# Reading a nanobody interface on an MpsC domain protein

We start with a 123-residue nanobody, modelled against a helix and a neighbouring strand of its target, the Na+-translocating membrane potential-generating system MpsC domain-containing protein.

Target sequence: MYANKTKEEQVQLENRINIYTMYSLIDRASKKMRGVTASIVEQDLTITIFFDSELTEEEKEEMECAHTEVISDLYQEFVGMYLNLSVVPNSTSIYDQKGNLGWFYLRKEY

Starting design: QVQLVESGGGMVQPGGSLRLSCAASGFEFKKFAMHWVRRAPGKGPEWVSTIIRSSGRIYYADSVKGRFTISRDNAKNTLYLQMNSLKPEDTALYYCAKFRVDSYDSDGGKDYWGQGTQVTVSS

The two are predicted to dock like this:
């Protein structure tokens, strides 16, 4: 489990989480996507993806596929693996919602 | 109120087959991916299989590929797992699960799990 790993092993796992998460979003990161961040709490991993507008049903299905790909890569490392999809209008900042693993992706805002 | 009720577990010999069912209620079943997860004695949960909502896209853990088949019947709000060529290492409590993926709230999602159905594979 994450808490029982050495610091080096924790960093390696955190890097794997970043890589696998962003691989799962290849060809799924539309213009709506504002940011991707993650947190580890106890034995649970949460990935949060921010969007500037509501997703279509097809876009939601693609996010379910991405979530499942992350689960398939990491299921031995965590007890819970959650995906939050959060719609936050462009007029509202998301920067204070950074997870404890930092930002994996941030869209440039003007 | 979300409810997931698994059934169809039992005791079988190696090489045998079982079909698990999960009756779902309290949510719009057809709009969600559904999952099977198992927990062997003394071990943490192990993801087994996922079936995506309407597209029917399906994923399996490497340990069960070619032996297990997930399916769903959206008219009956029921998830299935056909398990063939069972091995002793498949012995576990099997849960169906609904993971929250559709939330647009910043509060995070809730997962729902059934109470599980026991599968025991022994000679």
């Amino acid at each position: 489990m994450y808490a029982n790993k050495t610091k080096e092993e924790q960093v390696q796992l955190e890097n794997r989480i970043n890589i696998y998460t962003m691989y799962s979003l290849i060809d799924r990161a539309s213009k709506k996507m504002r940011g991707v961040t993650a947190s580890i709490v106890e034995q649970d991993l949460t990935i949060t993806i921010f969007f500037d507008s509501e997703l279509t049903e097809e876009e939601k299905e693609e996010m379910e596929c991405a979530h499942t790909e992350v689960i398939s890569d990491l299921y031995q490392e965590f007890v819970g693996m959650y995906l939050n999809l959060s719609v936050v209008p462009n007029s509202t900042s998301i920067y204070d919602q950074k997870g404890n693993l930092g930002w994996f992706y941030l869209r440039k805002e003007y | 109120q979300v409810q997931l009720v698994e059934s169809g577990g039992g005791m079988v010999q190696p090489g045998g087959s079982l079909r698990l069912s999960c009756a779902a209620s309290g949510f719009e079943f057809k709009k969600f991916a559904m999952h099977w997860v198992r927990r062997a004695p003394g071990k943490g949960p192990e993801w087994v299989s996922t079936i995506i909502r309407s597209s029917g896209r399906i994923y399996y853990a490497d340990s069960v590929k070619g032996r297990f088949t997930i399916s769903r019947d959206n008219a009956k709000n029921t998830l299935y797992l056909q398990m063939n060529s069972l091995k002793p290492e498949d012995t576990a409590l099997y849960y169906c699960a609904k993971f929250r993926v559709d939330s647009y709230d910043s509060d995070g999602g809730k997962d729902y799990w059934g109470q599980g159905t026991q599968v025991t594979v022994s000679s």

Numbering is sequential along each chain, not by an antibody scheme. The binder's framework residues E46 and W47 meet the target helix around Y75. In CDR2, I52 rests against target E61, E64 and C65, R53 forms salt bridges with E57 and E64, and S54 hydrogen-bonds to E61. CDR3 reaches the target strand from Y82 to L85.

Every structure and every change in binding here is computed, not measured in the lab. Each variant is made from the best design so far, the current lead, and compared with it.

## D105R

Q: What is the predicted effect of D105R on binding?

A: Neutral. In CDR3, D105 only grazes target L85 and S86, and arginine finds no lasting partner, which may be why reversing the charge matters little. Binder Y104 loses its packing against target K60. The starting design remains the current lead.

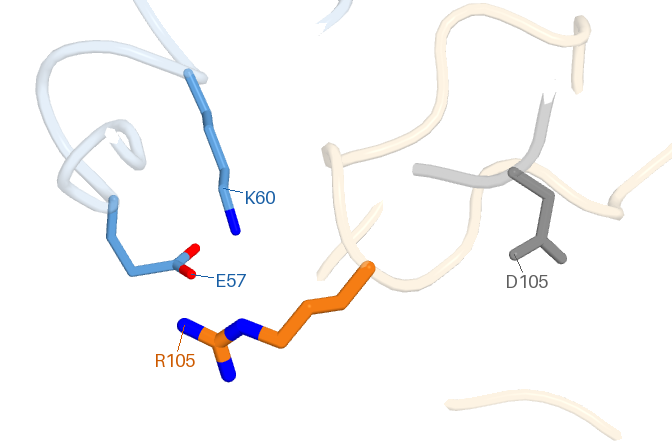
D105R near target E57 and K60, with the old binder laid onto the new pose; old side chains are gray, new ones orange and target residues blue. Here and below, any dashes link polar atoms that lie close in one sampled model; the text goes by what most predictions agree on, which may be fewer bonds.

## I52Y/Y104V/G109L

Q: Can you tell me what I52Y/Y104V/G109L does to predicted affinity?

A: It lowers it sharply. Beforehand, binder I52 sits on the helix, Y104 touches target L55, K60, L85 and V87, and binder G109 has no stable contact. The variant cannot be placed reliably, so we have no new contacts to explain the loss. We keep none of these swaps.

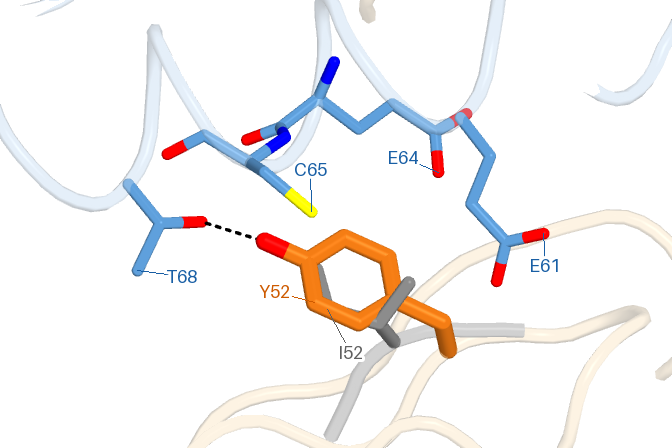
I52Y with target E61, E64, C65 and T68.

## D105T/G109L/D111Y

Q: Is D105T/G109L/D111Y expected to enhance or reduce affinity?

A: It is expected to reduce it greatly. Of these CDR3 residues, only D111 starts with a firm contact, against target Y82. Again the resulting pose is too uncertain to read. Both unplaced variants share G109L, but neither isolates it. The current lead stands.

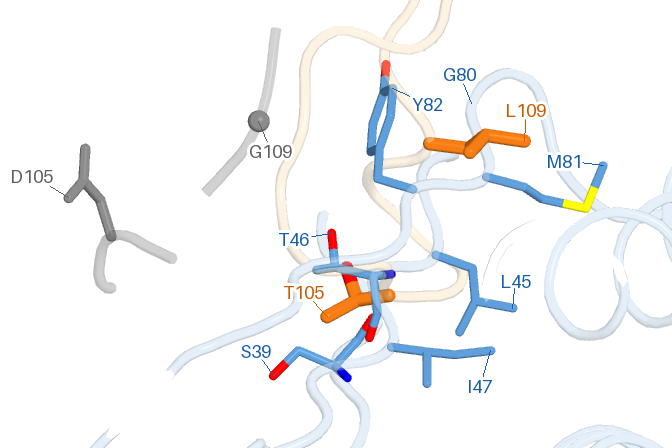
G109L and D105T, with the variant laid onto the earlier pose and target residues including T46, M81 and Y82.

## F32H

Q: Does F32H undermine the current lead's predicted binding?

A: No, it builds on it. This CDR1 position only brushes target E64, before and after. A smaller, more polar ring might suit the acidic neighbourhood, but the contacts do not explain the gain. F32H is carried forward.

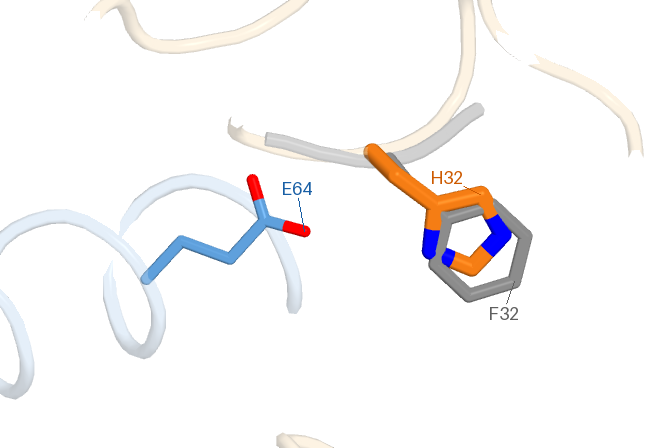
F32H beside target E64.

## S54K/S103Y/Y104L

Q: What is the modelled effect of S54K/S103Y/Y104L on binding?

A: Negative. Binder S54 gives up its hydrogen bond to target E61, and lysine scarcely reaches that residue despite its opposite charge. In CDR3, S103Y trades a hydrogen bond to target N84 for packing against K60 and L85. Y104L trades packing against target L85 and V87 for a backbone hydrogen bond with L85. The lost contacts may outweigh the new ones, and we set the variant aside.

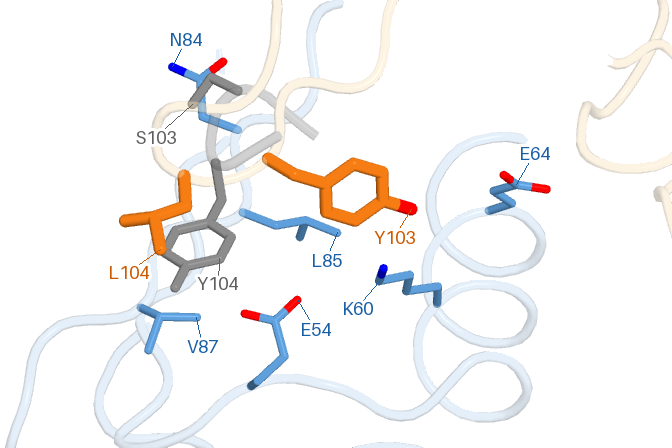
S103Y and Y104L with target K60, E64, N84, L85 and V87.

## R100Y/D102N/G109P

Q: What does R100Y/D102N/G109P do to computed affinity?

A: It raises it. These CDR3 positions start with faint contacts at most. Now Y100 and P109 both lie against target Y82, while Y100 and N102 make backbone hydrogen bonds with target L83. N102 also touches target N84 and bonds to the backbone of L85, and binder D111 gains a bond to the backbone of target M81.

The loop appears to pair with the target strand, as neighbouring strands do in a sheet, and proline may stiffen it. We cannot divide the credit, and all three swaps join the current lead.

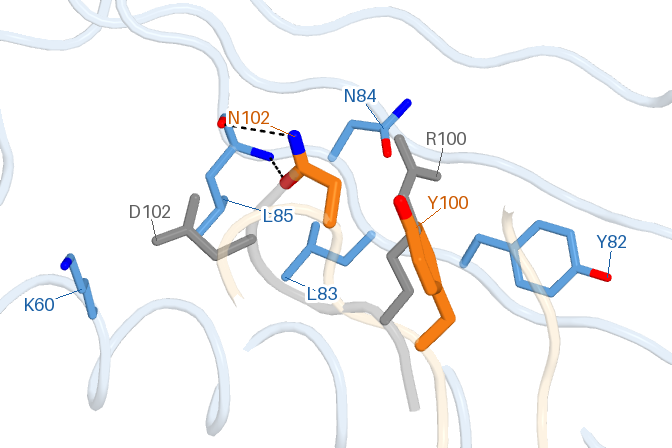
D102N and R100Y with target K60, Y82, L83, N84 and L85.

## S103Y/D105G/D111N

Q: Should we expect S103Y/D105G/D111N to enhance affinity or reduce it?

A: We should expect a reduction. Binder Y103 reaches target K60 and L85, and position 105 stays out of contact. N111 still touches target Y82 but lacks aspartate's bond to the M81 backbone. Binder Y100 loses its backbone bond with target L83, and binder Y59 its bond to E69. Gains elsewhere, such as binder R53 meeting target E61, apparently do not compensate. The current lead is unchanged.

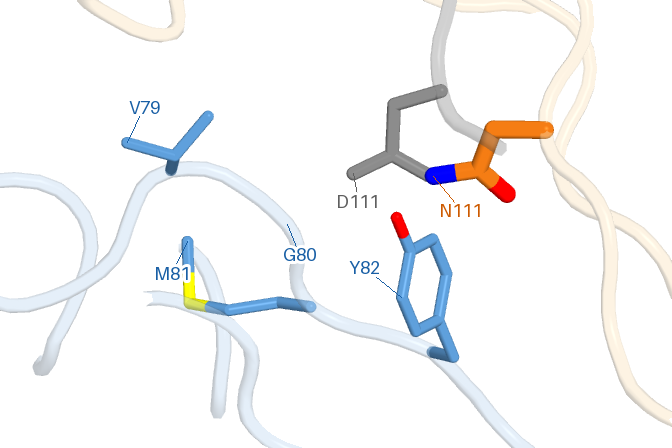
D111N with target V79, G80, M81 and Y82.

## K30S

Q: Is K30S predicted to undermine what the current lead does well?

A: No, it keeps pace. Neither lysine nor serine at this CDR1 position holds on to the target, which fits the even result, although binder Y59 loses its hydrogen bond to target E69. We keep K30.

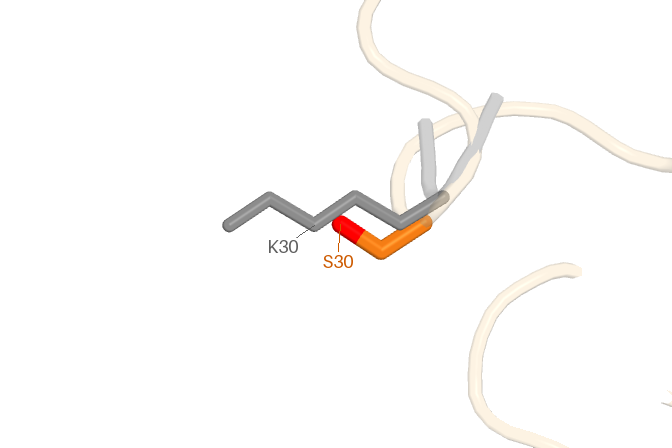
K30S, with no target residue close enough to be drawn.

## Y100E/N102L/P109M

Q: What verdict describes the predicted effect of Y100E/N102L/P109M on binding?

A: Negative, and strongly so. Y100E loses the contact with target Y82 and the backbone bond with L83. N102L reaches target K60 and L85 but forfeits its hydrogen bonds to the strand. M109 spreads over target Y82, L83 and N84, while binder V101 lets go of L83. Extra hydrophobic contact seems a poor substitute for backbone pairing, and the swaps are dropped.

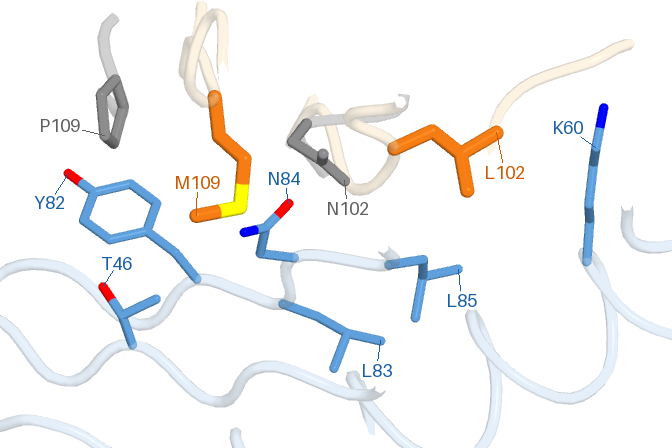
N102L and P109M with target K60, Y82, L83, N84 and L85.

## S54T/Y100L/Y104F

Q: Tell me, what does S54T/Y100L/Y104F do to modelled affinity?

A: It lowers it a great deal. The binder shifts on the target. S54T loses the bond to target E61, Y100L leaves Y82 and L83, and Y104F moves from target K60 to I71. Binder Y59, F99 and N102 also shed contacts. With both helix and strand affected, we cannot blame one swap. We stay with the current lead.

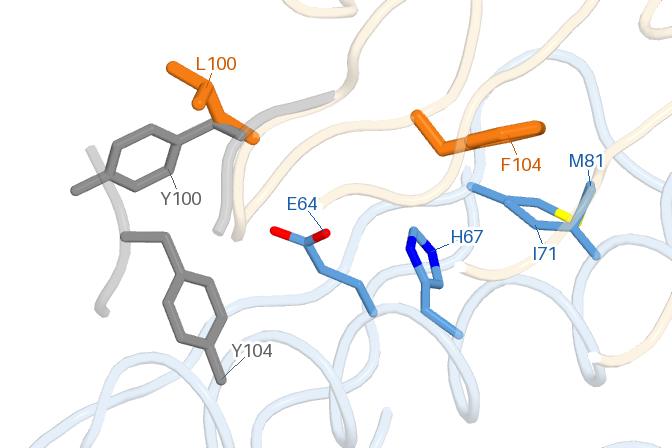
Y104F and Y100L with target E64, H67, I71 and M81, the old binder laid onto the new pose.

## V101W/P109M/K110L

Q: Is V101W/P109M/K110L expected to be affinity-enhancing or affinity-reducing?

A: It is expected to be reducing. Binder V101 nestles against target L83 and L85, whereas tryptophan finds no settled contact, perhaps because it is too large. M109 keeps to target Y82, and K110L loses a glancing touch there. The pose moves: binder A33, P45 and R53 gain contacts, but Y59 and F99 lose contacts on the helix. Nothing is carried forward.

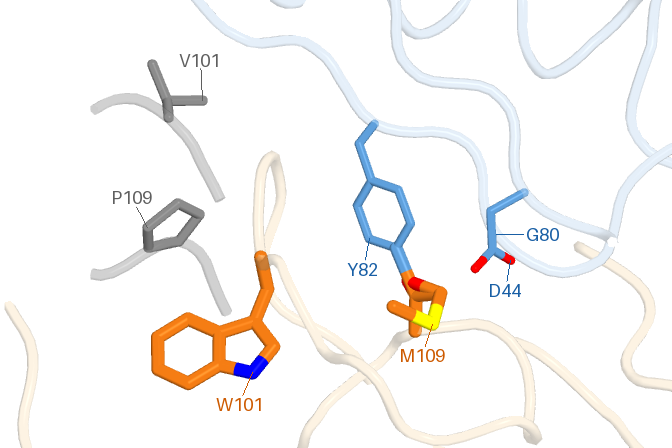
V101W and P109M with target D44, G80 and Y82, the old binder laid onto the new pose.

## S54H/F99V/Y100H

Q: Does S54H/F99V/Y100H undermine the current lead's computed hold on the target?

A: Yes, severely. S54H loses the hydrogen bond to target E61, and F99V no longer reaches target I71. Y100H keeps a ring but merely skims target H67, Y82 and L83, without the backbone bond. Binder Y59, V101 and D111 lose contacts too. Any of the three swaps could contribute, and none is kept.

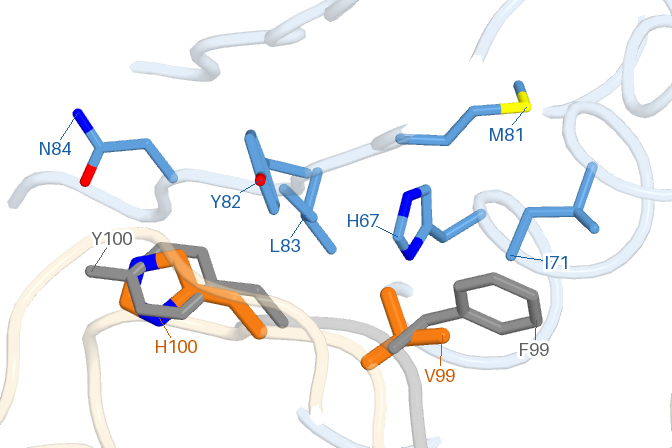
Y100H and F99V with target H67, I71, M81, Y82 and L83.

## K31D/S103Y/Y104G

Q: What is the computed effect of K31D/S103Y/Y104G on binding?

A: Positive. Where binder S103 hardly meets target L85, tyrosine lies against K60 and L85 and hydrogen-bonds to E64. Y104G gives up its own contact with K60, and position 31 in CDR1 only grazes E64 either way. Binder N102 now pairs backbone to backbone with target L85, though binder D111 loses its bond to M81.

Recall that S103Y also appears in two losing variants, beside leucine or tyrosine at 104. Glycine may give the loop freedom to seat the new ring, but the accompanying swaps differ too. This variant becomes the current lead.

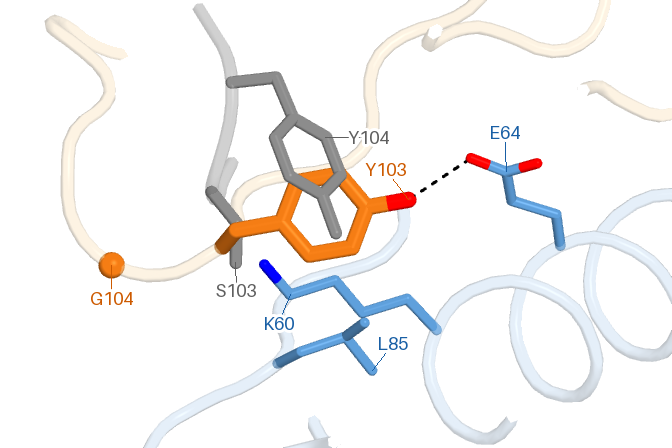
S103Y and Y104G with target K60, E64 and L85.

## I52M

Q: What would you say I52M does to predicted affinity?

A: It lowers it steeply. Methionine retains target E64 and C65 but loses E61, and binder R53, Y59 and V101 each lose a helix contact. This swap stands alone, so we can assign it the loss. Branched isoleucine probably seats CDR2 in a way that a longer, flexible chain cannot. I52 stays.

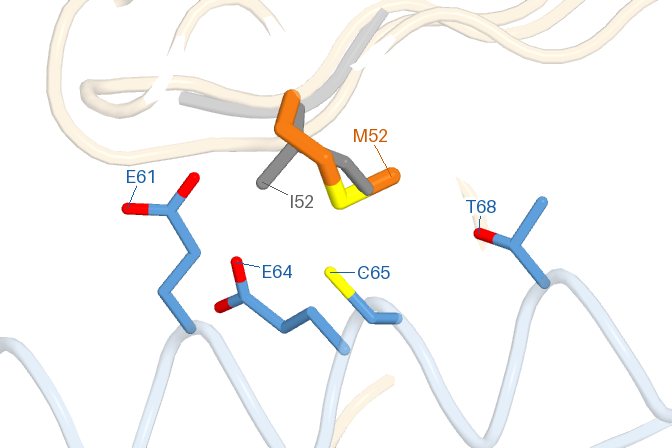
I52M with target E61, E64, C65 and T68.

## S55G/G56T/D105G

Q: Is S55G/G56T/D105G expected to strengthen or weaken binding?

A: It is expected to strengthen it. S55G removes hydrogen bonds to target E61, T56 only brushes that residue, and position 105 remains out of contact. Binder R53 gains a backbone hydrogen bond to target E64. Moving the glycine may let the CDR2 turn settle better, but the contacts alone do not account for the result. All three swaps enter the current lead.

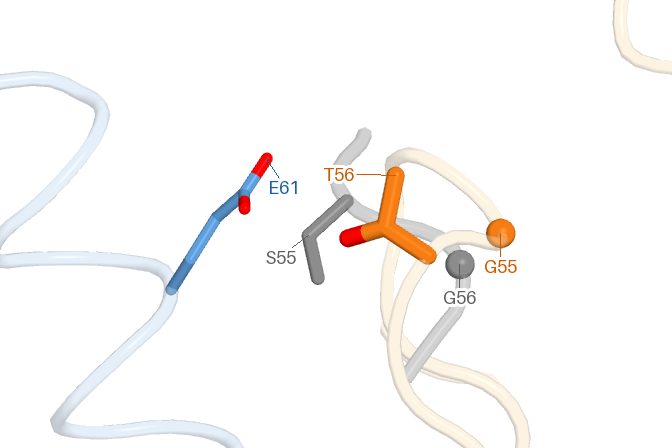
S55G and G56T near target E61, the old binder laid onto the new pose.

## A33I

Q: Does A33I undermine the current lead's modelled binding?

A: Yes, by a wide margin. Both side chains at this CDR1 position lean on target E64. With isoleucine, binder Y103 gains packing there, but binder I52 loses E64 and C65, and R53 loses E61. The added bulk plausibly props CDR2 away from the helix. We retain A33.

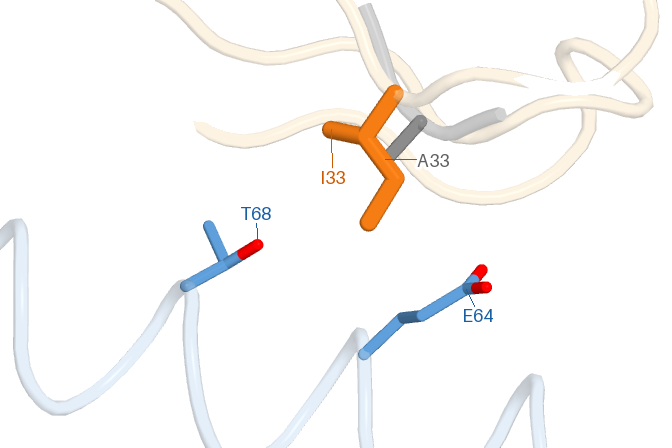
A33I with target E64 and T68.

## The final design and what the target asks for

The best design overall is K31D/F32H/S55G/G56T/R100Y/D102N/S103Y/Y104G/D105G/G109P. It is predicted to bind far better than the start, with a confidently modelled interface.

Final sequence: QVQLVESGGGMVQPGGSLRLSCAASGFEFKDHAMHWVRRAPGKGPEWVSTIIRSGTRIYYADSVKGRFTISRDNAKNTLYLQMNSLKPEDTALYYCAKFYVNYGGSDGPKDYWGQGTQVTVSS

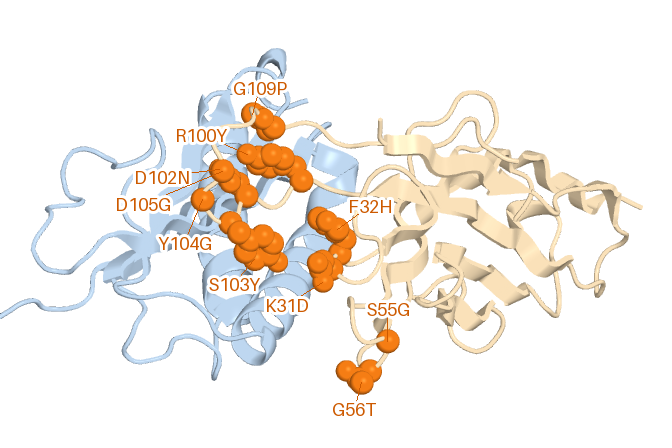
The whole final complex, with the target pale blue, the binder pale orange and side chains that differ from the start as orange spheres.

Along the target helix, the predictions favor a close fit, with small A33 and branched I52 on the binder. R53 and S54 supply a positive charge and a hydroxyl for the target's glutamates, and aromatic W47, Y59 and F99 cover the stretch from target C65 to Y75. Of these binder positions, only 33 and 52 are tested alone.

Along the strand, the predictions favor a CDR3 that pairs its backbone with target L83 and L85. That arrangement has binder Y100 and P109 against target Y82, compact V101, polar N102, and aromatic Y103 followed by glycine, all supported by grouped swaps. The predictions argue against extra bulk at binder 33 or 101, a flexible substitute at 52, and combinations that sacrifice the S54 hydrogen bond or the backbone pairing with the strand.